Editing an antibody Fv against a Pseudomonas immunity protein

The target was an immunity protein from Pseudomonas, or possibly one domain of it.

Target sequence: MSVIDEIMHNEKPEEVILFFTKNELGISLPQLDRLYNVAGWAHVGDNMGLLNLVRHMRDAGFVEFSGGGIVRGPNWREPIFMVEGKYTFD

Starting Fv: VH: QVQLQQSGAELVKPGASVKLSCKASGYDITTYLIYWVKQRPGQGLEWIGEILPLLDIINFNEKFKSKATLTVDKSSSTAYMQLSSLTSEDSAVYYCTRDGSHEYWGQGTLVTVSA VL: DIQMTQSPASLSVSVGETVTITCRASENINDDLAWYQQKQGKSPQLLVYAADILADGVPSRFSGSGSGTQYSLKINSLQSEDFGSYYCQHDFRAPYTFGGGTKLEIK

Modelled complex:
């Protein structure tokens, strides 16, 4: 089980989306769909649940849509589990 | 079962427009990206553009942004691509496809532009 | 736009051989690369996504590899049903461009 898979199962889905958008290039929607499929749609239920989450986070300013994907929005913040140093990345 | 059923072959004159359809069944058409792809006879694949209605996303390859218009009618579960100002360069098979963790392709629609 | 350079353009090979097709992206695409097979007269079919994950129902003789800008599709012990055209495509950032294709023909 990868660290990414652990994060997706352990953390709130809002925090996971913040994590996937910490890189300034963000994440494409196809890549996000594939990651959630591998993770069994943890905490979002299905693709509809994922897209509704992303829309609410866009509306709250945490993310913005760009080029078929999502990037940081003006209200973006580091995920709490990153601030706390909960995971080790290789 | 997810299926994408495309409209039948089109024979059209230069300068006309054509509207191709792609009927989705087995899922909510507004919740996945639908791509459109062009393939000229004996040629490779070209990505035209995408639409995802739930998020109000429409993107085009720059080559096609003045040629193609993408829409979705949720009530009929049908995606459309309109091609305008047709020339012989537009003669091709056009595919719709749903991208994501499980990918589905329509069977293609042949468009022939002939004087 | 991200350009995809695919090689070779064509191969003439025999059943039982091993084939490698390569695809180079003009910039890092973060493993967002898919491989498609297209039989003559048919729609393309997904073989590999995310660089190295086989799509459901795809035989294990197919494998994808690579990272960054360099990717490969390998077909071990080629079967008669494997002849056709192959395309890479990135889905990192729109437009999601395809490689130029590789036509795999019977020798």
């Amino acid at each position: 089980m990868s660290v990414i898979d652990e994060i997706m199962h352990n953390e709130k889905p809002e925090e996971v989306i913040l994590f996937f958008t910490k890189n300034e290039l963000g994440i494409s929607l196809p890549q996000l769909d594939r990651l959630y499929n591998v993770a069994g749609w943890a905490h979002v239920g299905d693709n509809m649940g994922l897209l509704n989450l992303v829309r609410h986070m866009r509306d709250a300013g945490f993310v913005e849509f760009s080029g078929g994907g999502i990037v940081r929005g003006p209200n973006w913040r580091e995920p709490i589990f990153m601030v706390e140093g909960k995971y080790t990345f290789d | 079962q997810v299926q994408l059923q495309q409209s039948g072959a089109e024979l059209v004159k230069p300068g006309a427009s054509v509207k191709l359809s792609c009927k989705a069944s087995g899922y909510d058409i507004t919740t996945y990206l639908i791509y459109w792809v062009k393939q000229r006879p004996g040629q490779g694949l070209e990505w035209i553009g995408e639409i995802l209605p739930l998020l109000d996303i429409i993107n085009f390859n720059e080559k096609f942004k003045s040629k193609a218009t993408l829409t979705v009618d949720k009530s009929s579960s049908t995606a459309y691509m309109q091609l305008s100002s047709l020339t012989s360069e537009d003669s091709a098979v056009y595919y719709c496809t749903r991208d994501g963790s499980h990918e589905y392709w329509g069977q293609g629609t042949l468009v022939t532009v002939s004087a | 736009d991200i350009q995809m350079t695919q090689s070779p353009a064509s191969l003439s090979v025999s059943v039982g051989e091993t084939v490698t097709i390569t695809c180079r992206a003009s910039e890092n695409i973060n493993d967002d690369l898919a491989w498609y097979q297209q039989k003559q007269g048919k729609s393309p079919q997904l073989l590999v996504y995310a660089a190295d994950i086989l799509a459901d129902g795809v035989p294990s003789r197919f494998s994808g590899s690579g990272s960054g800008t360099q990717y490969s599709l390998k077909i071990n012990s080629l079967q008669s049903e494997d002849f056709g055209s192959y395309y890479c495509q990135h889905d990192f950032r729109a437009p999601y461009t395809f490689g130029g294709g590789t036509k795999l023909e019977i020798k």

The site comprised helical residues L29, P30, Q31, D33, R34, N37, N47, M48, L51, N52, V54 and R55, strand residue F65, and loop residues L25, S28, G67 and G68. Binder residues are marked HC (heavy chain) or LC (light chain), numbered sequentially along each; unmarked residues are the target's. All structures and outcomes were model predictions, untested by experiment. Each candidate was built on and compared with the reference, the best design so far.

1. HC E50D/L55G seemed, in the model, to hurt binding severely. HC L55 had packed against L29, L51, R55 and F65, while HC E50 only grazed G68. The candidate could not be placed reliably, so the cause was uncertain, though glycine would leave that largely hydrophobic patch uncovered.

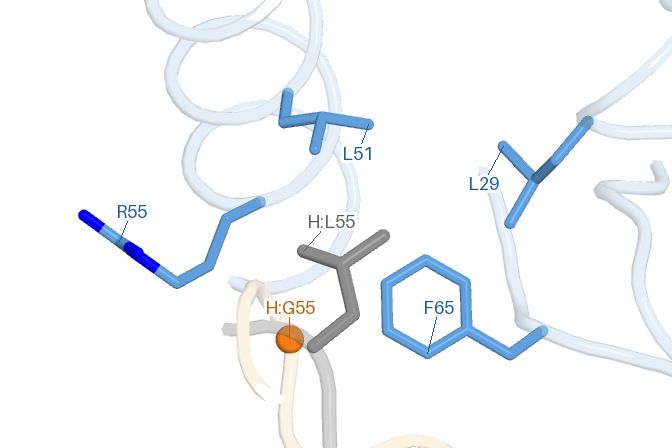
HC L55G overlaid on the earlier pose near L29, L51, R55 and F65, with the old side chain gray, the new orange and target residues blue. In every panel, a dashed line is a polar contact in that particular model; the description keeps to bonds found in a majority of the models.

2. The HC Y32N and LC Y49D candidate was predicted to bind about as strongly as the reference. The CDR-H1 asparagine gave up the tyrosine's packing on N47, while the framework aspartate stayed against R34 and added a salt bridge. Loss and gain may have cancelled.

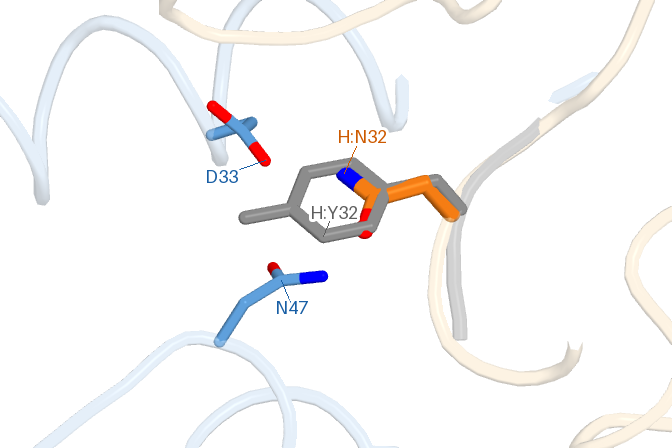
HC Y32N with D33 and N47.

3. Applied to the reference, HC T31E and LC D32S were computed to be roughly binding-neutral. HC E31 kept the backbone hydrogen bond to N47 and the packing on M48. The smaller LC S32 still hydrogen-bonded to Q31 but no longer packed there. Elsewhere, HC E103 gained a salt bridge to R34.

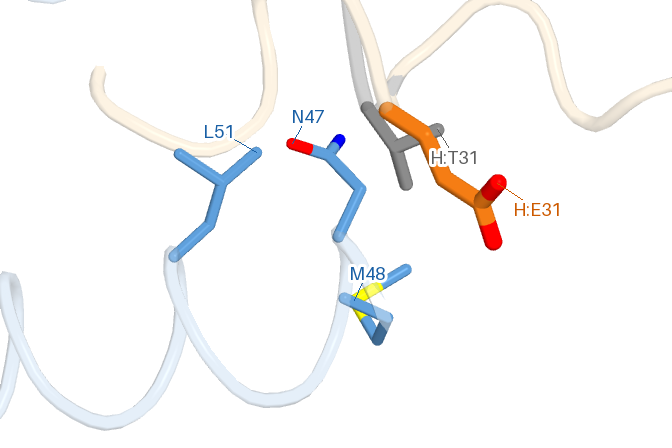
HC T31E with N47, M48 and L51.

4. For HC T31S/I57E, the forecast was worse binding. Serine preserved the N47 and M48 contacts, CDR-H2 position 57 went from brushing L29 to packing on F65, and HC D28 reached M48. These contacts did not explain the decline, though a carboxylate beside an aromatic ring may be costly to desolvate.

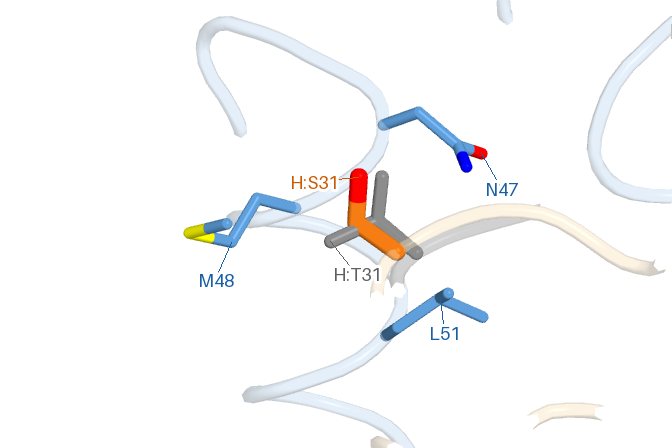
HC T31S with N47, M48 and L51.

5. HC S101R and LC D32P left predicted binding essentially unchanged. The CDR-H3 arginine still packed on N37 but lost both of serine's hydrogen bonds to D33. Proline kept the packing on Q31 without the hydrogen bond. These polar links appeared dispensable.

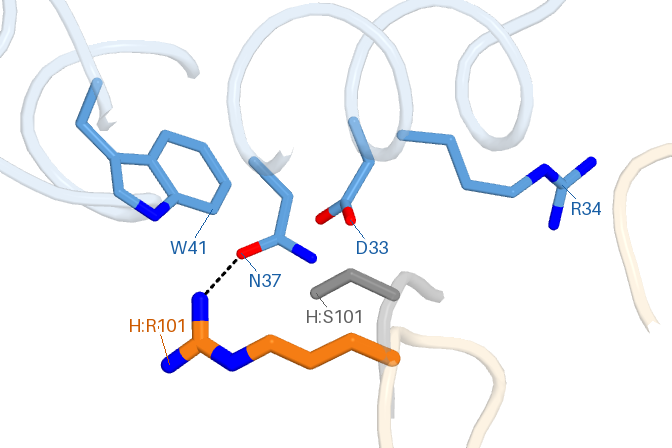
HC S101R with D33, R34, N37 and W41.

6. Relative to the reference, HC Y32S/I57T gave a poorer predicted binder. Serine lost the tyrosine's hold on N47, and neighboring HC T31 lost its backbone hydrogen bond there. HC T57 packed on F65. A loosened CDR-H1 or a more polar position 57 could have been responsible.

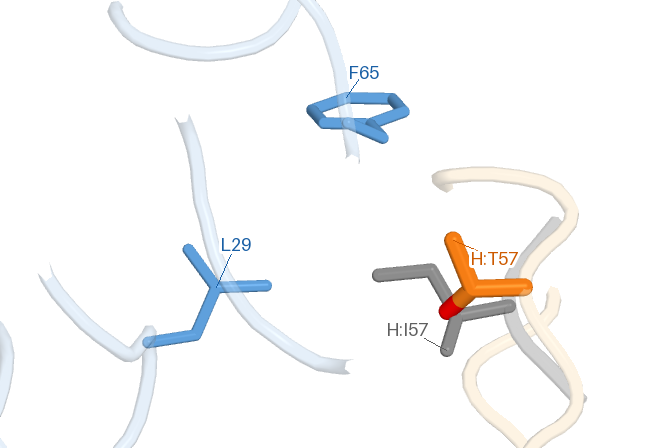
HC I57T with L29 and F65.

7. HC D99Y/G100R seemed to matter little for modelled binding. Tyrosine traded the R34 salt bridge for packing on P30, arginine packed on D33 where glycine had hardly reached, and LC A50 met R34. New packing may have offset the lost charge pair.

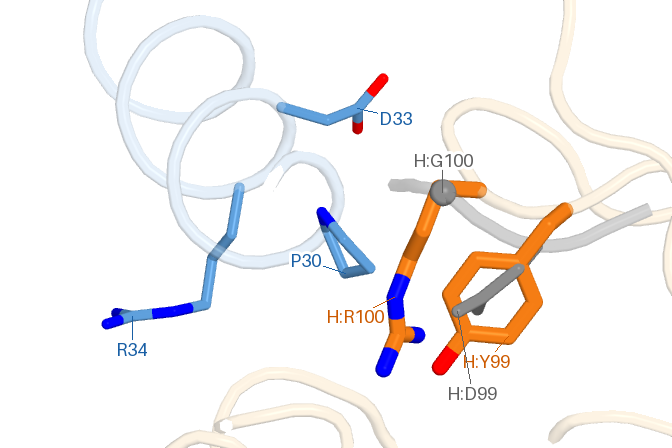
HC D99Y/G100R with P30, D33 and R34.

8. With HC L52V and LC Y49D, the candidate was expected to bind much as the reference did. The shorter valine drew back from L51, and the aspartate again formed a salt bridge with R34. For a second time, that bridge accompanied lost packing and brought no net gain.

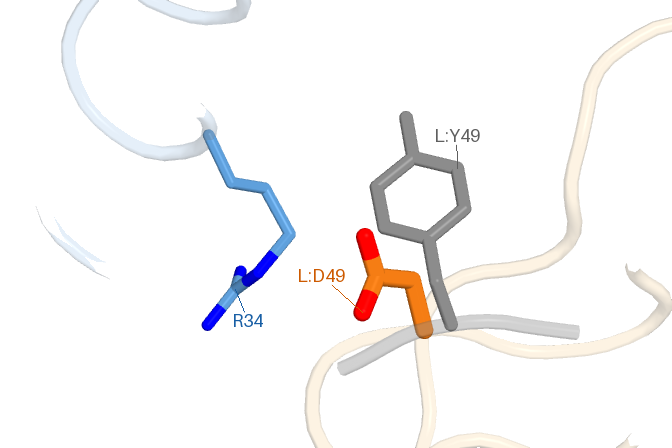
LC Y49D with R34.

9. HC T31F and LC F92L disfavored binding in the prediction. HC F31 kept threonine's contacts with N47 and M48. In CDR-L3, LC F92 had skimmed L25 and S28, and leucine skimmed only S28. Such small contact changes left the decline unexplained.

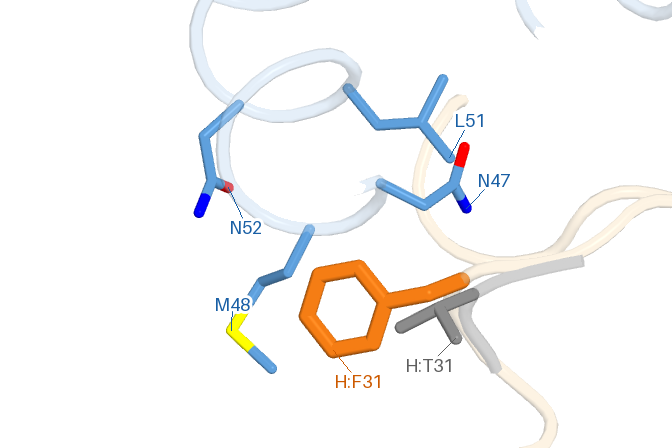
HC T31F with N47, M48, L51 and N52.

10. The computed verdict on HC L55V/D99N was little change in binding. Valine retained only F65 of leucine's partners, and asparagine gave up the R34 salt bridge. A smaller hydrophobe evidently could serve at HC 55, and the charge at HC 99 again looked optional.

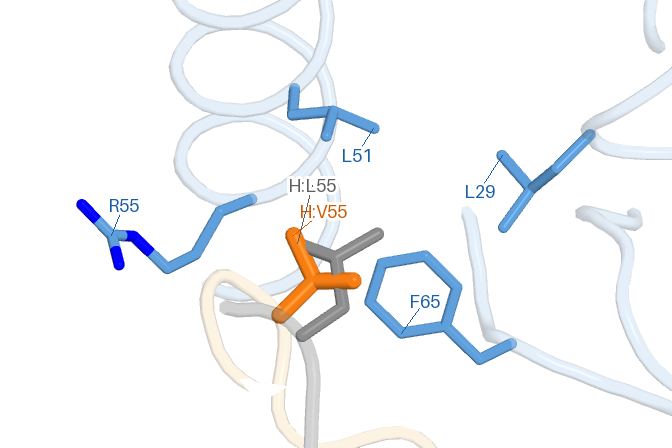
HC L55V with L29, L51, R55 and F65.

11. HC Y35F/S101D left modelled binding about where it was. Either ring at HC 35 lay only marginally against P30. Aspartate lost serine's side-chain hydrogen bond to D33 but kept the backbone bond and the N37 packing. Tolerance of either charge suggested that HC 101 was undemanding.

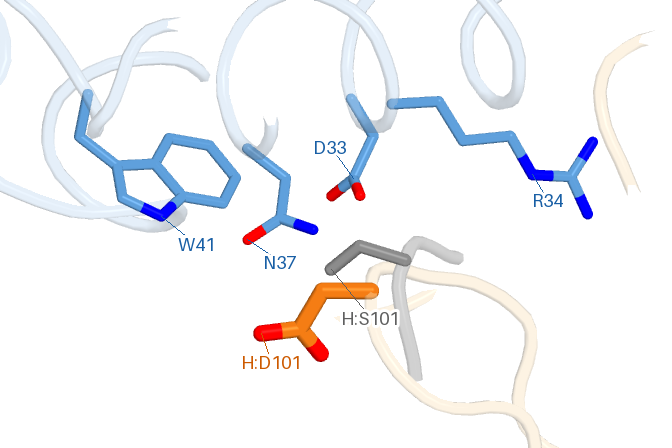
HC S101D with D33, R34, N37 and W41.

12. HC L54F and LC D32E made the Fv a better predicted binder. In CDR-H2, leucine had packed only on L51, whereas the broader ring covered M48, L51, N52 and R55, although HC L52 lost its L51 packing. The longer LC E32 kept both Q31 interactions and reached R34 for a salt bridge. Either edit could have contributed, and both entered the reference.

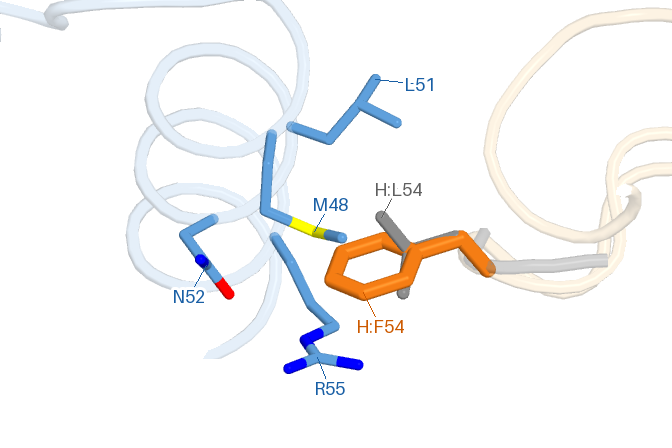
HC L54F with M48, L51, N52 and R55.

13. HC T31S/I57E, now on the new reference, seemed to hurt computed binding. Serine kept the N47 bond but lost M48, and glutamate replaced an isoleucine that now packed on F65. A new HC F54 backbone bond to R55 and HC N59 packing on G67 did not compensate. The repeat fitted a hydrophobic preference at HC 57, without isolating it.

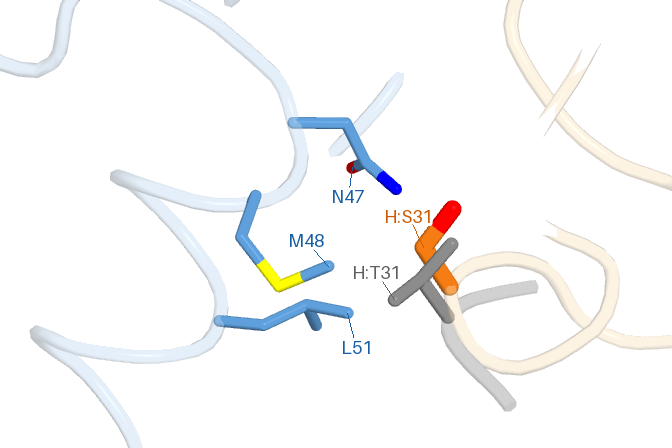
HC T31S with N47, M48 and L51.

14. The HC D28I/I57N candidate was predicted to bind less strongly than the reference. HC 28 stayed at the fringe of M48, while asparagine left F65 and merely brushed G68. Losing isoleucine's nonpolar contact was the likelier cause.

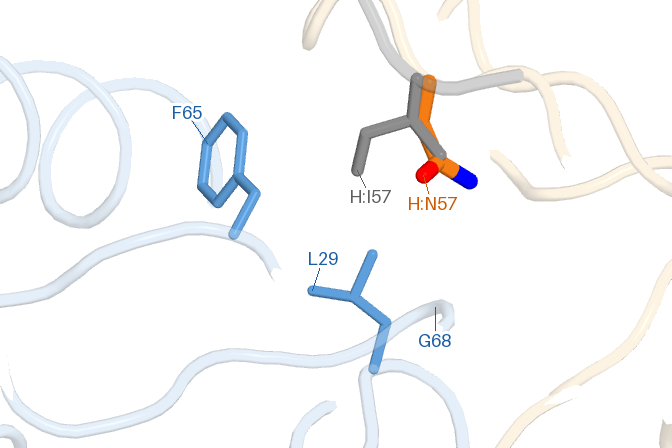
HC I57N with L29, F65 and G68.

15. Applied to the reference, HC L52Y/S101Q strongly disfavored predicted binding. Both replaced residues had been making only faint contact. Tyrosine packed on L29 and L51, glutamine packed on and hydrogen-bonded to N37, and LC A94 gained packing on G67. However, HC L55 lost R55 and LC E32 lost its R34 salt bridge. The bulky tyrosine may have shifted the fit.

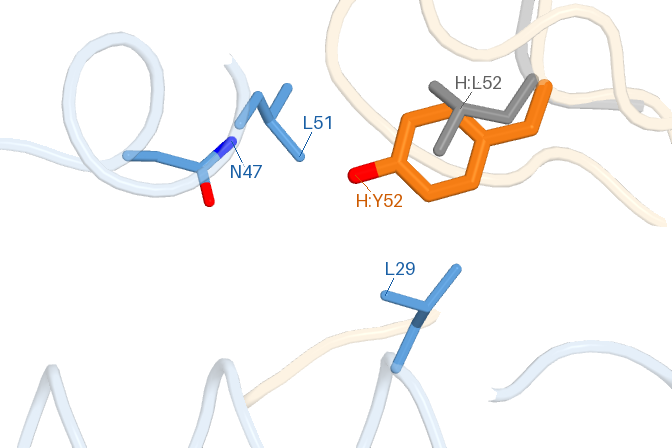
HC L52Y with L29, N47 and L51.

16. For HC E103A and LC Y96R, the model indicated better binding. CDR-L3 tyrosine had been only loosely against P30, G67 and G68; arginine packed on P30 and hydrogen-bonded to the G68 backbone, a task suited to its long, donor-rich side chain. HC F54 gained a backbone bond to R55 and HC L55 reached V54, while HC T31 lost M48. Neither residue at HC 103 made steady contact, but an indirect effect remained possible. Both edits were carried forward.

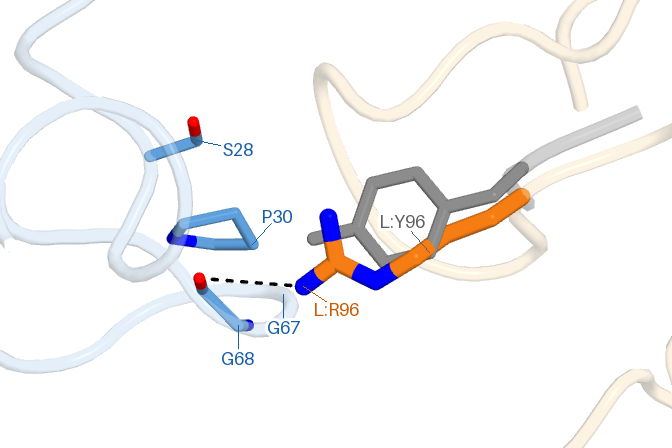
LC Y96R with S28, P30, G67 and G68.

17. HC Y32P/L55F weakened predicted binding. Proline lost the N47 packing, and HC T31 regained M48 but lost its backbone bond to N47, as it had beside HC S32. Phenylalanine kept leucine's partners except L29. Disturbance of CDR-H1 was a plausible cause, though not an isolated one.

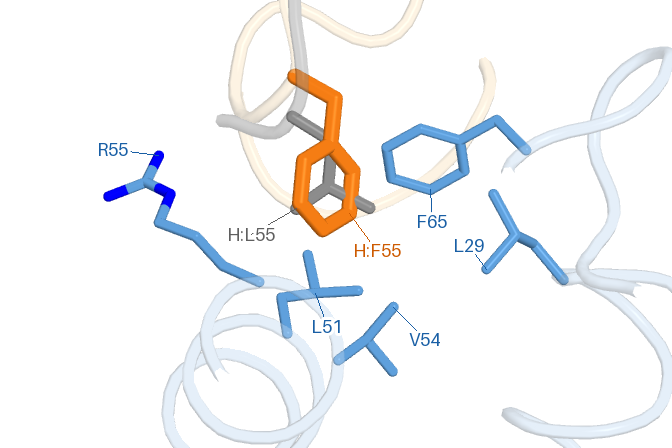
HC L55F with L29, L51, V54, R55 and F65.

Candidate 16 was the best overall, carrying HC L54F/E103A and LC D32E/Y96R. It was predicted to bind far better than the starting Fv, with a confidently modelled interface.

Final Fv: VH: QVQLQQSGAELVKPGASVKLSCKASGYDITTYLIYWVKQRPGQGLEWIGEILPFLDIINFNEKFKSKATLTVDKSSSTAYMQLSSLTSEDSAVYYCTRDGSHAYWGQGTLVTVSA VL: DIQMTQSPASLSVSVGETVTITCRASENINDELAWYQQKQGKSPQLLVYAADILADGVPSRFSGSGSGTQYSLKINSLQSEDFGSYYCQHDFRAPRTFGGGTKLEIK

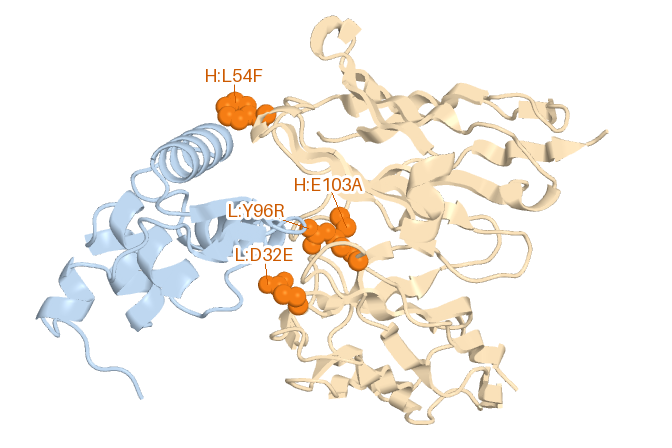
The final complex, with the target pale blue, the binder pale orange and side chains differing from the start as orange spheres.

The predictions favored a hydrophobic CDR-H2 over the patch from L29 and M48 to F65: an aromatic ring at HC 54, leucine at HC 52 and 55 (valine was tolerated at each), and isoleucine at HC 57. They also favored HC Y32 against N47, beside the backbone bond from HC T31. On the light chain, they favored glutamate at LC 32 reaching Q31 and R34, and arginine at LC 96 against P30 and G68, with LC A94 bonded backbone to backbone with G67. HC 99 and 100 accepted substitution, as did HC 101 with either charge, and a salt bridge to R34 did not guarantee a gain.

Since edits always came in pairs, the cautions remained inferences. The predictions argued against polar residues at HC 57, glycine at HC 55, tyrosine at HC 52, and changes at HC 32 that cost the neighboring backbone bond to N47.